The target is the bacterial HTH-type transcriptional regulator DdrOC.

Target sequence: MESLAQRFGRVVRDMRVERGLSQVDFGERCGFYQTYLSRIENGRANPSLNAVEVIANALGVTVYQLFDRVRDS

Starting nanobody (VHH), numbered sequentially along the chain: QLQLVETGGGLVKPGGSLRLSCVVSGFYVSLLYLAWVRQAPGKELEWVSSIDNIDGDTYYEDSVKGRFTISTDNAKNTLYLQMSSLKPEDTAVYYCARLGFGGDEYSYWGQGTQVTVSS

This is the structural model for those sequences.
């Protein structure tokens, strides 16, 4: 069964890749260290609301747009 | 853009206490892996303490364990180093730093704040 964290992580990875961003570039935008970003994208982390906001901003979308994408995934 | 500004250094007698502050701009302190590092005159940089705000873990160099406490105040977006039982060998410039993406180097630094422990 795919958790919300797994769906969120997959959507984040897909949106990052669509924008041509490497994990290094995206991680630096967010201020995340490598293992944390990897855990997020692989659905192995539970990011806080502030972490979700940082991710959305780094992707150039609102939090609501990000979760619209999660809902439709 | 990430900015780190250290304050709170000064001259203190052995056995005294100081609290260093590092005000963080541009990122939430609660999402950063942050450290205090120090450099004594003529010496290499020495790691002092780290806080992983994601996992809630703190780490200390052996010589400061039990004397120094690293913490954050999320409302003020500030990292602290509470230093007590200070010794002359703690004399150094103290820097606030962010651990870089790769996890093996610090990618951003403040200007540093001087701590001098002397009679």

All structures and outcomes here are computed predictions, not measurements.

## Trial 1: Ile54His

For Ile54His, the predicted binding verdict is unfavorable. In the starting design, which is the first template, Ile54 of CDR2 rests against the target's Tyr36. Histidine yields no reliable model of the complex, so a poor match between its polar ring and Tyr36 is only an inference. Isoleucine stays.

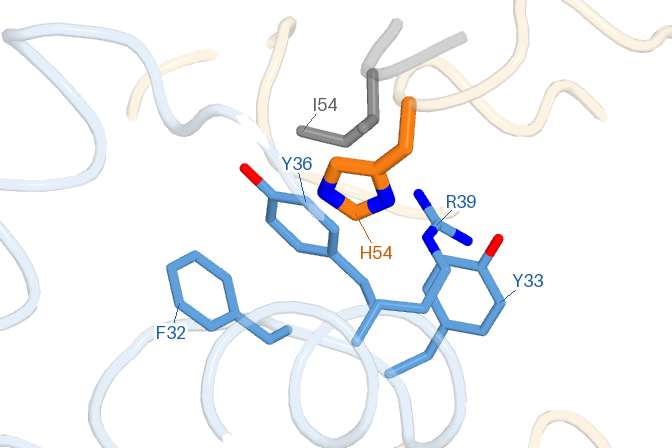
Ile54His near target Tyr33, Tyr36 and Arg39, with the old side chain in gray, the new one in orange and target residues in blue. Throughout, dashed lines are the polar contacts of just the one model drawn; the description keeps to bonds found in a majority of the models.

## Trial 2: Ile54Pro

On Ile54Pro, the computed call is better. Proline keeps the contact with target Tyr36, and the binder's Arg98 gains one with target Gly31. The compact, nonpolar ring may suit the tyrosine while also stiffening CDR2. This variant becomes the template.

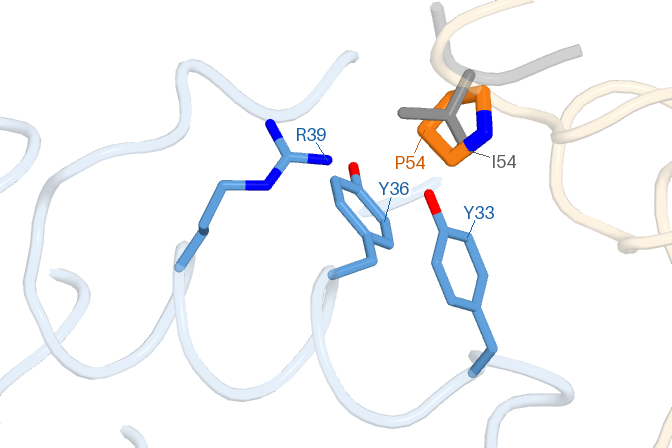
Ile54Pro with target Tyr33, Tyr36 and Arg39.

## Trial 3: Leu32His

Predicted affinity after Leu32His stands far below that of the template. Leu32 of CDR1 lies against target Gly31, a loop residue with no side chain to cover its backbone. The histidine variant cannot be placed with confidence, although a preference for nonpolar cover there is plausible. Leucine is retained.

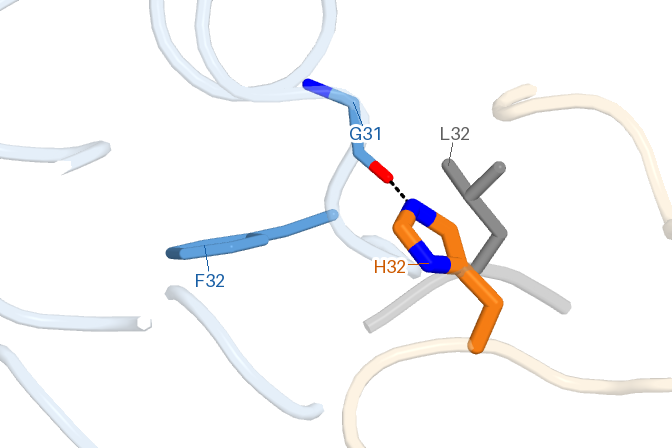
Leu32His beside target Gly31 and Phe32.

## Trial 4: Gly100Lys

With Gly100Lys in place, modelled binding is weaker than for the template. Gly100 of CDR3 only grazes target Glu28 and Tyr33. Lysine brushes Glu28 without forming a salt bridge, and the binder's Arg98 loses its packing against target Gly31. The long side chain may unsettle the loop, and it is not carried forward.

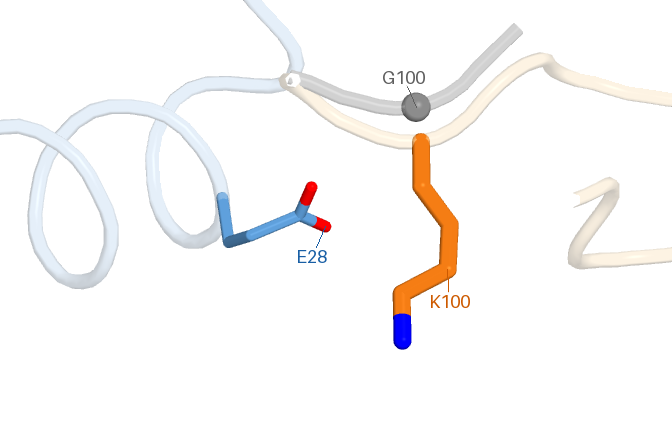
Gly100Lys near target Glu28.

## Trial 5: Gly102Arg

Gly102Arg makes predicted binding stronger. Glycine at this CDR3 position makes glancing contact with target Gln34, while arginine also reaches target Val24 and Tyr33, just as lightly. The added reach may help, but such faint contacts do not fully explain the gain. Arg102 joins Pro54 in the template.

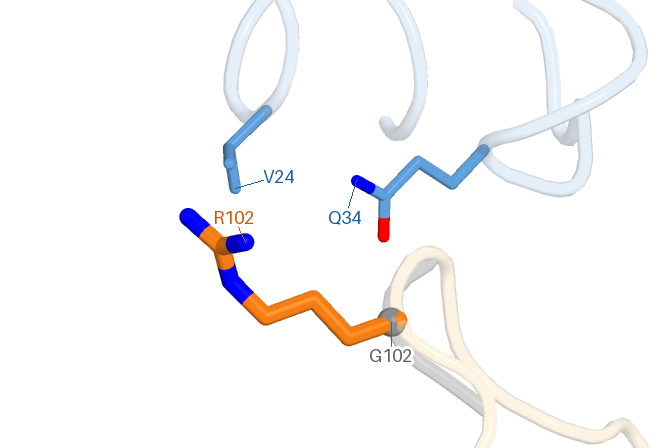
Gly102Arg with target Val24 and Gln34.

## Trial 6: Gly100Ser

Once Gly100Ser is in the sequence, affinity is expected to be higher. Serine skims target Glu28 and Tyr33 as glycine does, but the binder's Arg102 gains a backbone hydrogen bond to target Gln34. Serine is less flexible than glycine and much smaller than lysine, so it may steady CDR3 without crowding it. The template takes on Ser100.

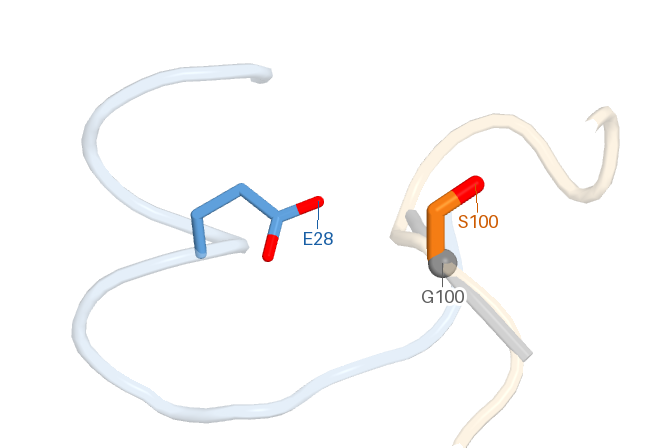
Gly100Ser near target Glu28.

## Trial 7: Tyr28His

For Tyr28His, the predicted binding verdict is strongly unfavorable. Tyr28 of CDR1 sits against target Asn50 and Val54 and hydrogen-bonds to Glu53. Histidine keeps only the Asn50 contact, probably because it is too short to span this helical patch.

Elsewhere, the binder's Asp52 and Pro54 gain contacts with target Tyr33. However, Arg98 loses its packing against target Gly31 and the hydrogen bond it makes to that residue's backbone in the template, and Arg102 loses its bond to target Gln34. Tyrosine stays.

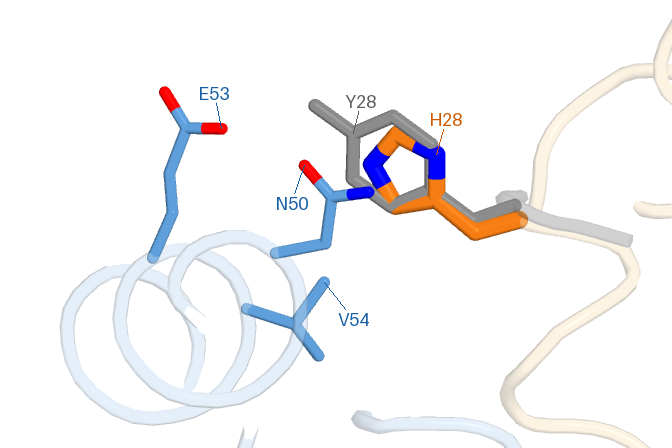
Tyr28His with target Asn50, Glu53 and Val54.

## Trial 8: Leu32Gln

On Leu32Gln, the computed call is far worse. Glutamine trades leucine's packing against target Gly31 for a hydrogen bond to its backbone. Meanwhile, the binder's Arg98 loses its hold on Gly31, and Arg102 its bond to target Gln34. Taken with the histidine result, this suggests that nonpolar contact is worth more here than a new polar bond. The template keeps Leu32.

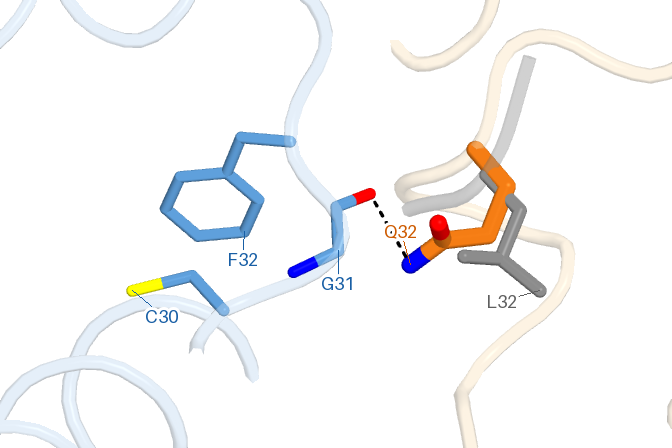
Leu32Gln beside target Cys30, Gly31 and Phe32.

## Trial 9: Phe101Met

Predicted affinity after Phe101Met stands far below that of the template. Phe101 of CDR3 nestles among target Gln23, Val24, Gly27, Glu28, Tyr33, Gln34 and Leu37, and its backbone hydrogen-bonds to Glu28 and to the backbone of Gln34. Methionine adds target Phe32 but gives up Gln23, Val24, Leu37 and those bonds.

The binder's Phe27 gains contact with target Val54, but Leu32 leaves target Gly31, and Arg98 loses its bond to Gly31 and its salt bridge to target Glu28. A flexible chain seems unable to seat the loop as the ring does, and Phe101 is retained.

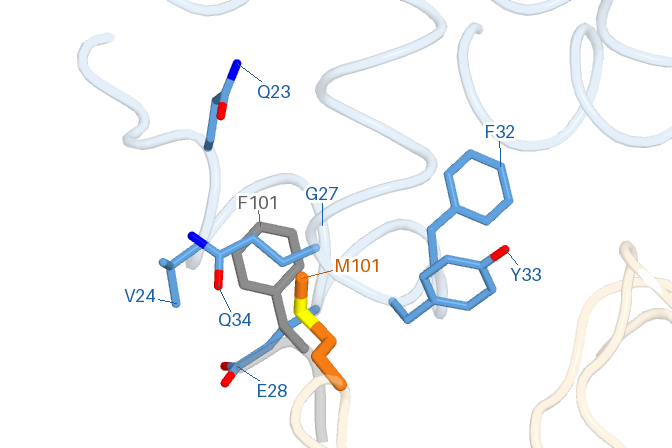
Phe101Met among target Gln23, Val24, Gly27, Glu28, Phe32, Tyr33 and Gln34.

## Trial 10: Phe101Leu

With Phe101Leu in place, modelled binding is much weaker than for the template. No dependable arrangement emerges to compare with phenylalanine's broad contacts. Since leucine and methionine are both nonpolar, hydrophobicity alone appears insufficient, and the ring's size and flatness probably matter. The template is unchanged.

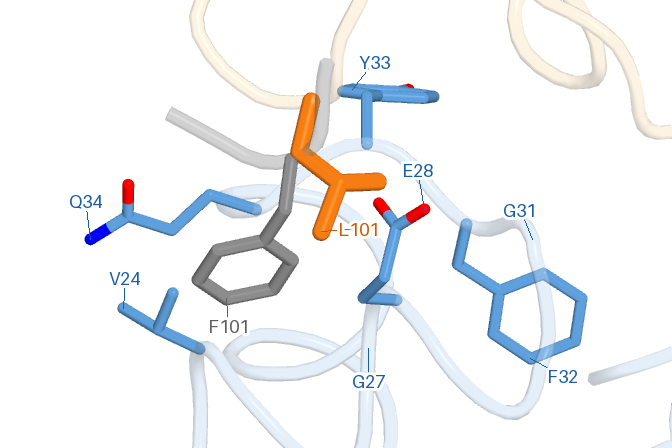
Phe101Leu with target Val24, Gly27, Glu28 and Gly31 through Gln34.

## Trial 11: Tyr28Asn

Tyr28Asn makes predicted binding much weaker. Asparagine hardly reaches target Asn50 and loses Val54 and Glu53. The hydrogen bonds from binder Arg98 to target Gly31 and from binder Arg102 to target Gln34 also disappear. As with histidine, a shorter polar side chain seems no substitute for tyrosine's ring and hydroxyl, and Tyr28 stays.

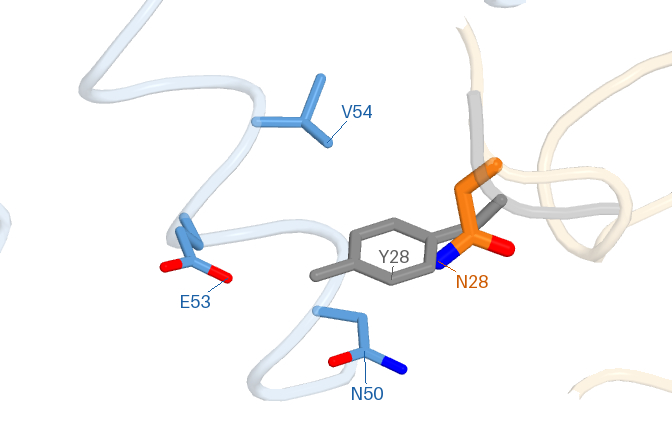
Tyr28Asn near target Asn50, Glu53 and Val54.

## Trial 12: Arg98Ile

Once Arg98Ile is in the sequence, affinity is expected to be far lower. Arg98 of CDR3 pairs with target Glu28 while lying against Gly31 and bonding to its backbone. The variant has no trustworthy bound model, but isoleucine's side chain offers neither a charge nor a hydrogen bond donor, a likely cause of the drop. Arginine is retained.

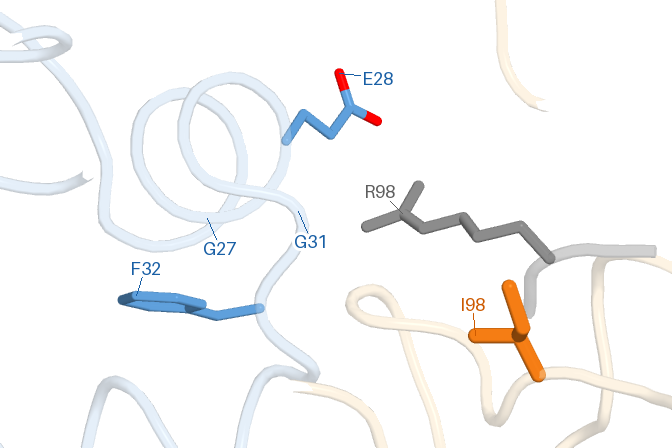
Arg98Ile with target Gly27, Glu28, Gly31 and Phe32.

## Trial 13: Arg98Asn

For Arg98Asn, the predicted binding verdict is strongly unfavorable. The placement on the target is again uncertain. Asparagine can donate hydrogen bonds but is short and neutral, which suggests that engaging target Glu28 and Gly31 together takes arginine's length and charge. The template keeps Arg98.

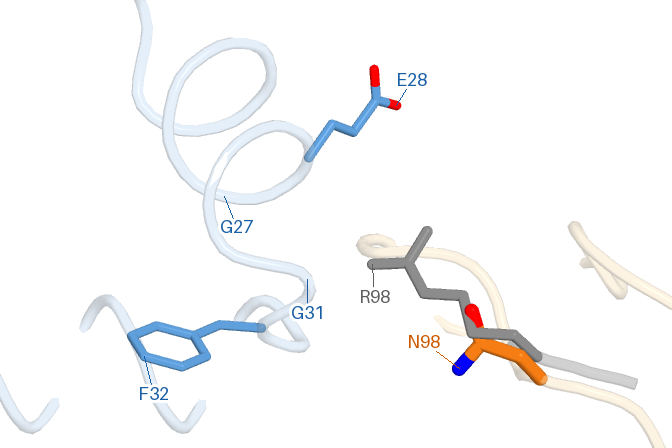
Arg98Asn near target Gly27, Glu28, Gly31 and Phe32.

## Trial 14: Phe101His

On Phe101His, the computed call is far worse. Histidine preserves the backbone hydrogen bonds to target Glu28 and Gln34 and adds a bond to the backbone of Phe32, yet it loses contact with target Gln23 and Tyr33. The binder's Arg98 also lets go of target Gly31, and Arg102 loses its bond to Gln34. A smaller, more polar ring apparently fills this site poorly, and Phe101 stays.

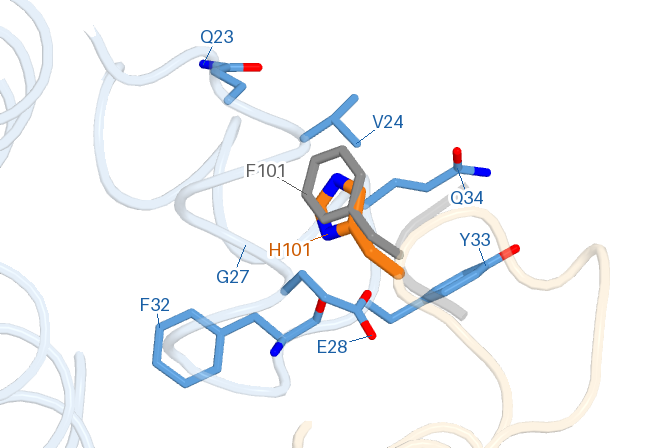
Phe101His among target Gln23, Val24, Gly27, Glu28, Phe32, Tyr33 and Gln34.

## Trial 15: Arg102Lys

Predicted affinity after Arg102Lys stands about level with that of the template. Lysine keeps the bond to target Gln34 and adds packing against target Val24. That bond comes from the binder's backbone, which may be why either long, basic side chain serves. The template retains arginine.

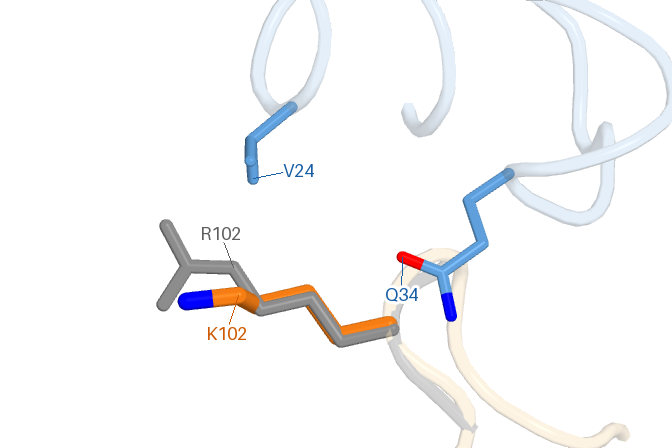
Arg102Lys with target Val24 and Gln34.

## Trial 16: Leu31Glu

With Leu31Glu in place, modelled binding is much weaker than for the template. Leu31 of CDR1 fits against a nonpolar patch formed by target Phe32, Ala51 and Val54. The glutamate complex cannot be modelled reliably, but the cost of burying a charge there is a reasonable explanation. Leucine stays.

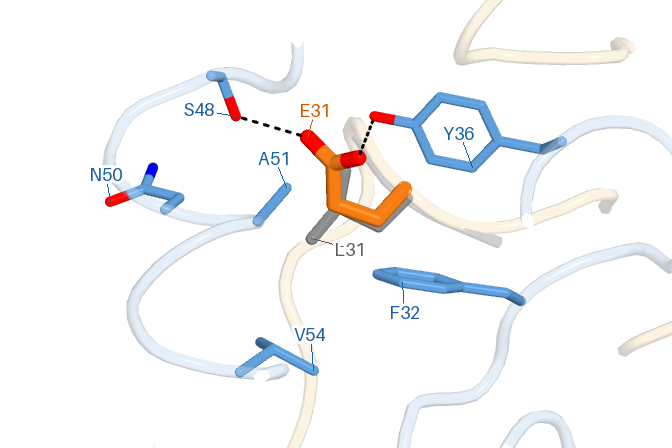
Leu31Glu near target Phe32, Tyr36, Ser48, Asn50, Ala51 and Val54.

## Trial 17: Phe27Met

Phe27Met makes little difference to predicted binding. Phe27 of CDR1 leans on target Cys30 and Gly31, whereas methionine keeps only Gly31. The aromatic ring and the Cys30 contact therefore seem dispensable, at least with another nonpolar side chain present. The replacement is not carried forward.

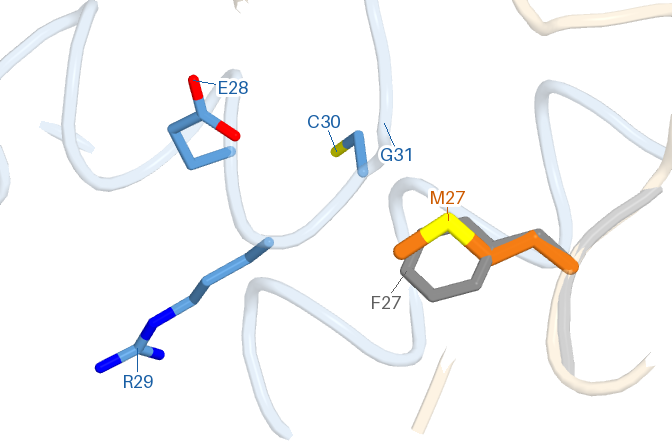
Phe27Met beside target Glu28, Arg29, Cys30 and Gly31.

## What the target wants

The best design overall is Ile54Pro/Gly100Ser/Gly102Arg, which has a confidently modelled interface and is predicted to bind far better than the start.

Final sequence: QLQLVETGGGLVKPGGSLRLSCVVSGFYVSLLYLAWVRQAPGKELEWVSSIDNPDGDTYYEDSVKGRFTISTDNAKNTLYLQMSSLKPEDTAVYYCARLSFRGDEYSYWGQGTQVTVSS

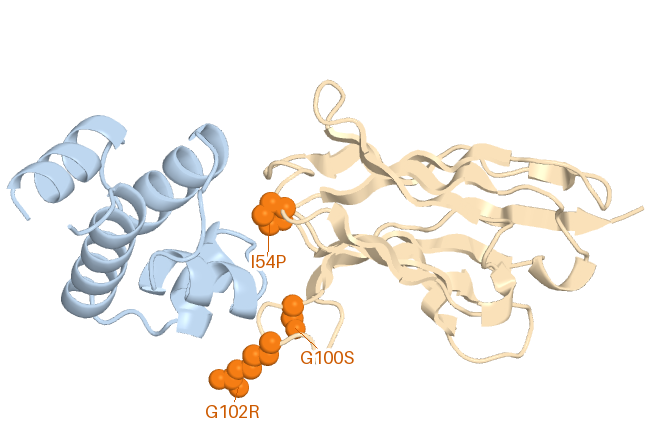
The whole complex, with the target in pale blue, the binder in pale orange and the Ile54Pro/Gly100Ser/Gly102Arg side chains as orange spheres.

The predictions favor an interface carried by CDR3 and CDR1. In CDR3, they call for phenylalanine's large, nonpolar ring at 101 and arginine's reach and charge at 98, facing target Glu28 and Gly31. In CDR1, they favor tyrosine at 28 to span target Asn50, Glu53 and Val54, leucine at 31 for the nonpolar patch around target Phe32, and leucine at 32 over target Gly31.

Around these anchors, the predictions prefer proline at 54, a small serine at 100 and either arginine or lysine at 102, while position 27 accepts phenylalanine or methionine. The binder's Tyr33 and Leu99 also contact the target's Tyr33, and its Asp55 forms a salt bridge with target Arg39, but no trial tests their importance.

The replacements to avoid, by these predictions, are shorter side chains at 28 or 98, a charge at 31, polar residues at 32, histidine at 54, lysine at 100, and even seemingly mild substitutes for Phe101. A new hydrogen bond deserves caution when it costs packing, as it does with glutamine at 32 and histidine at 101.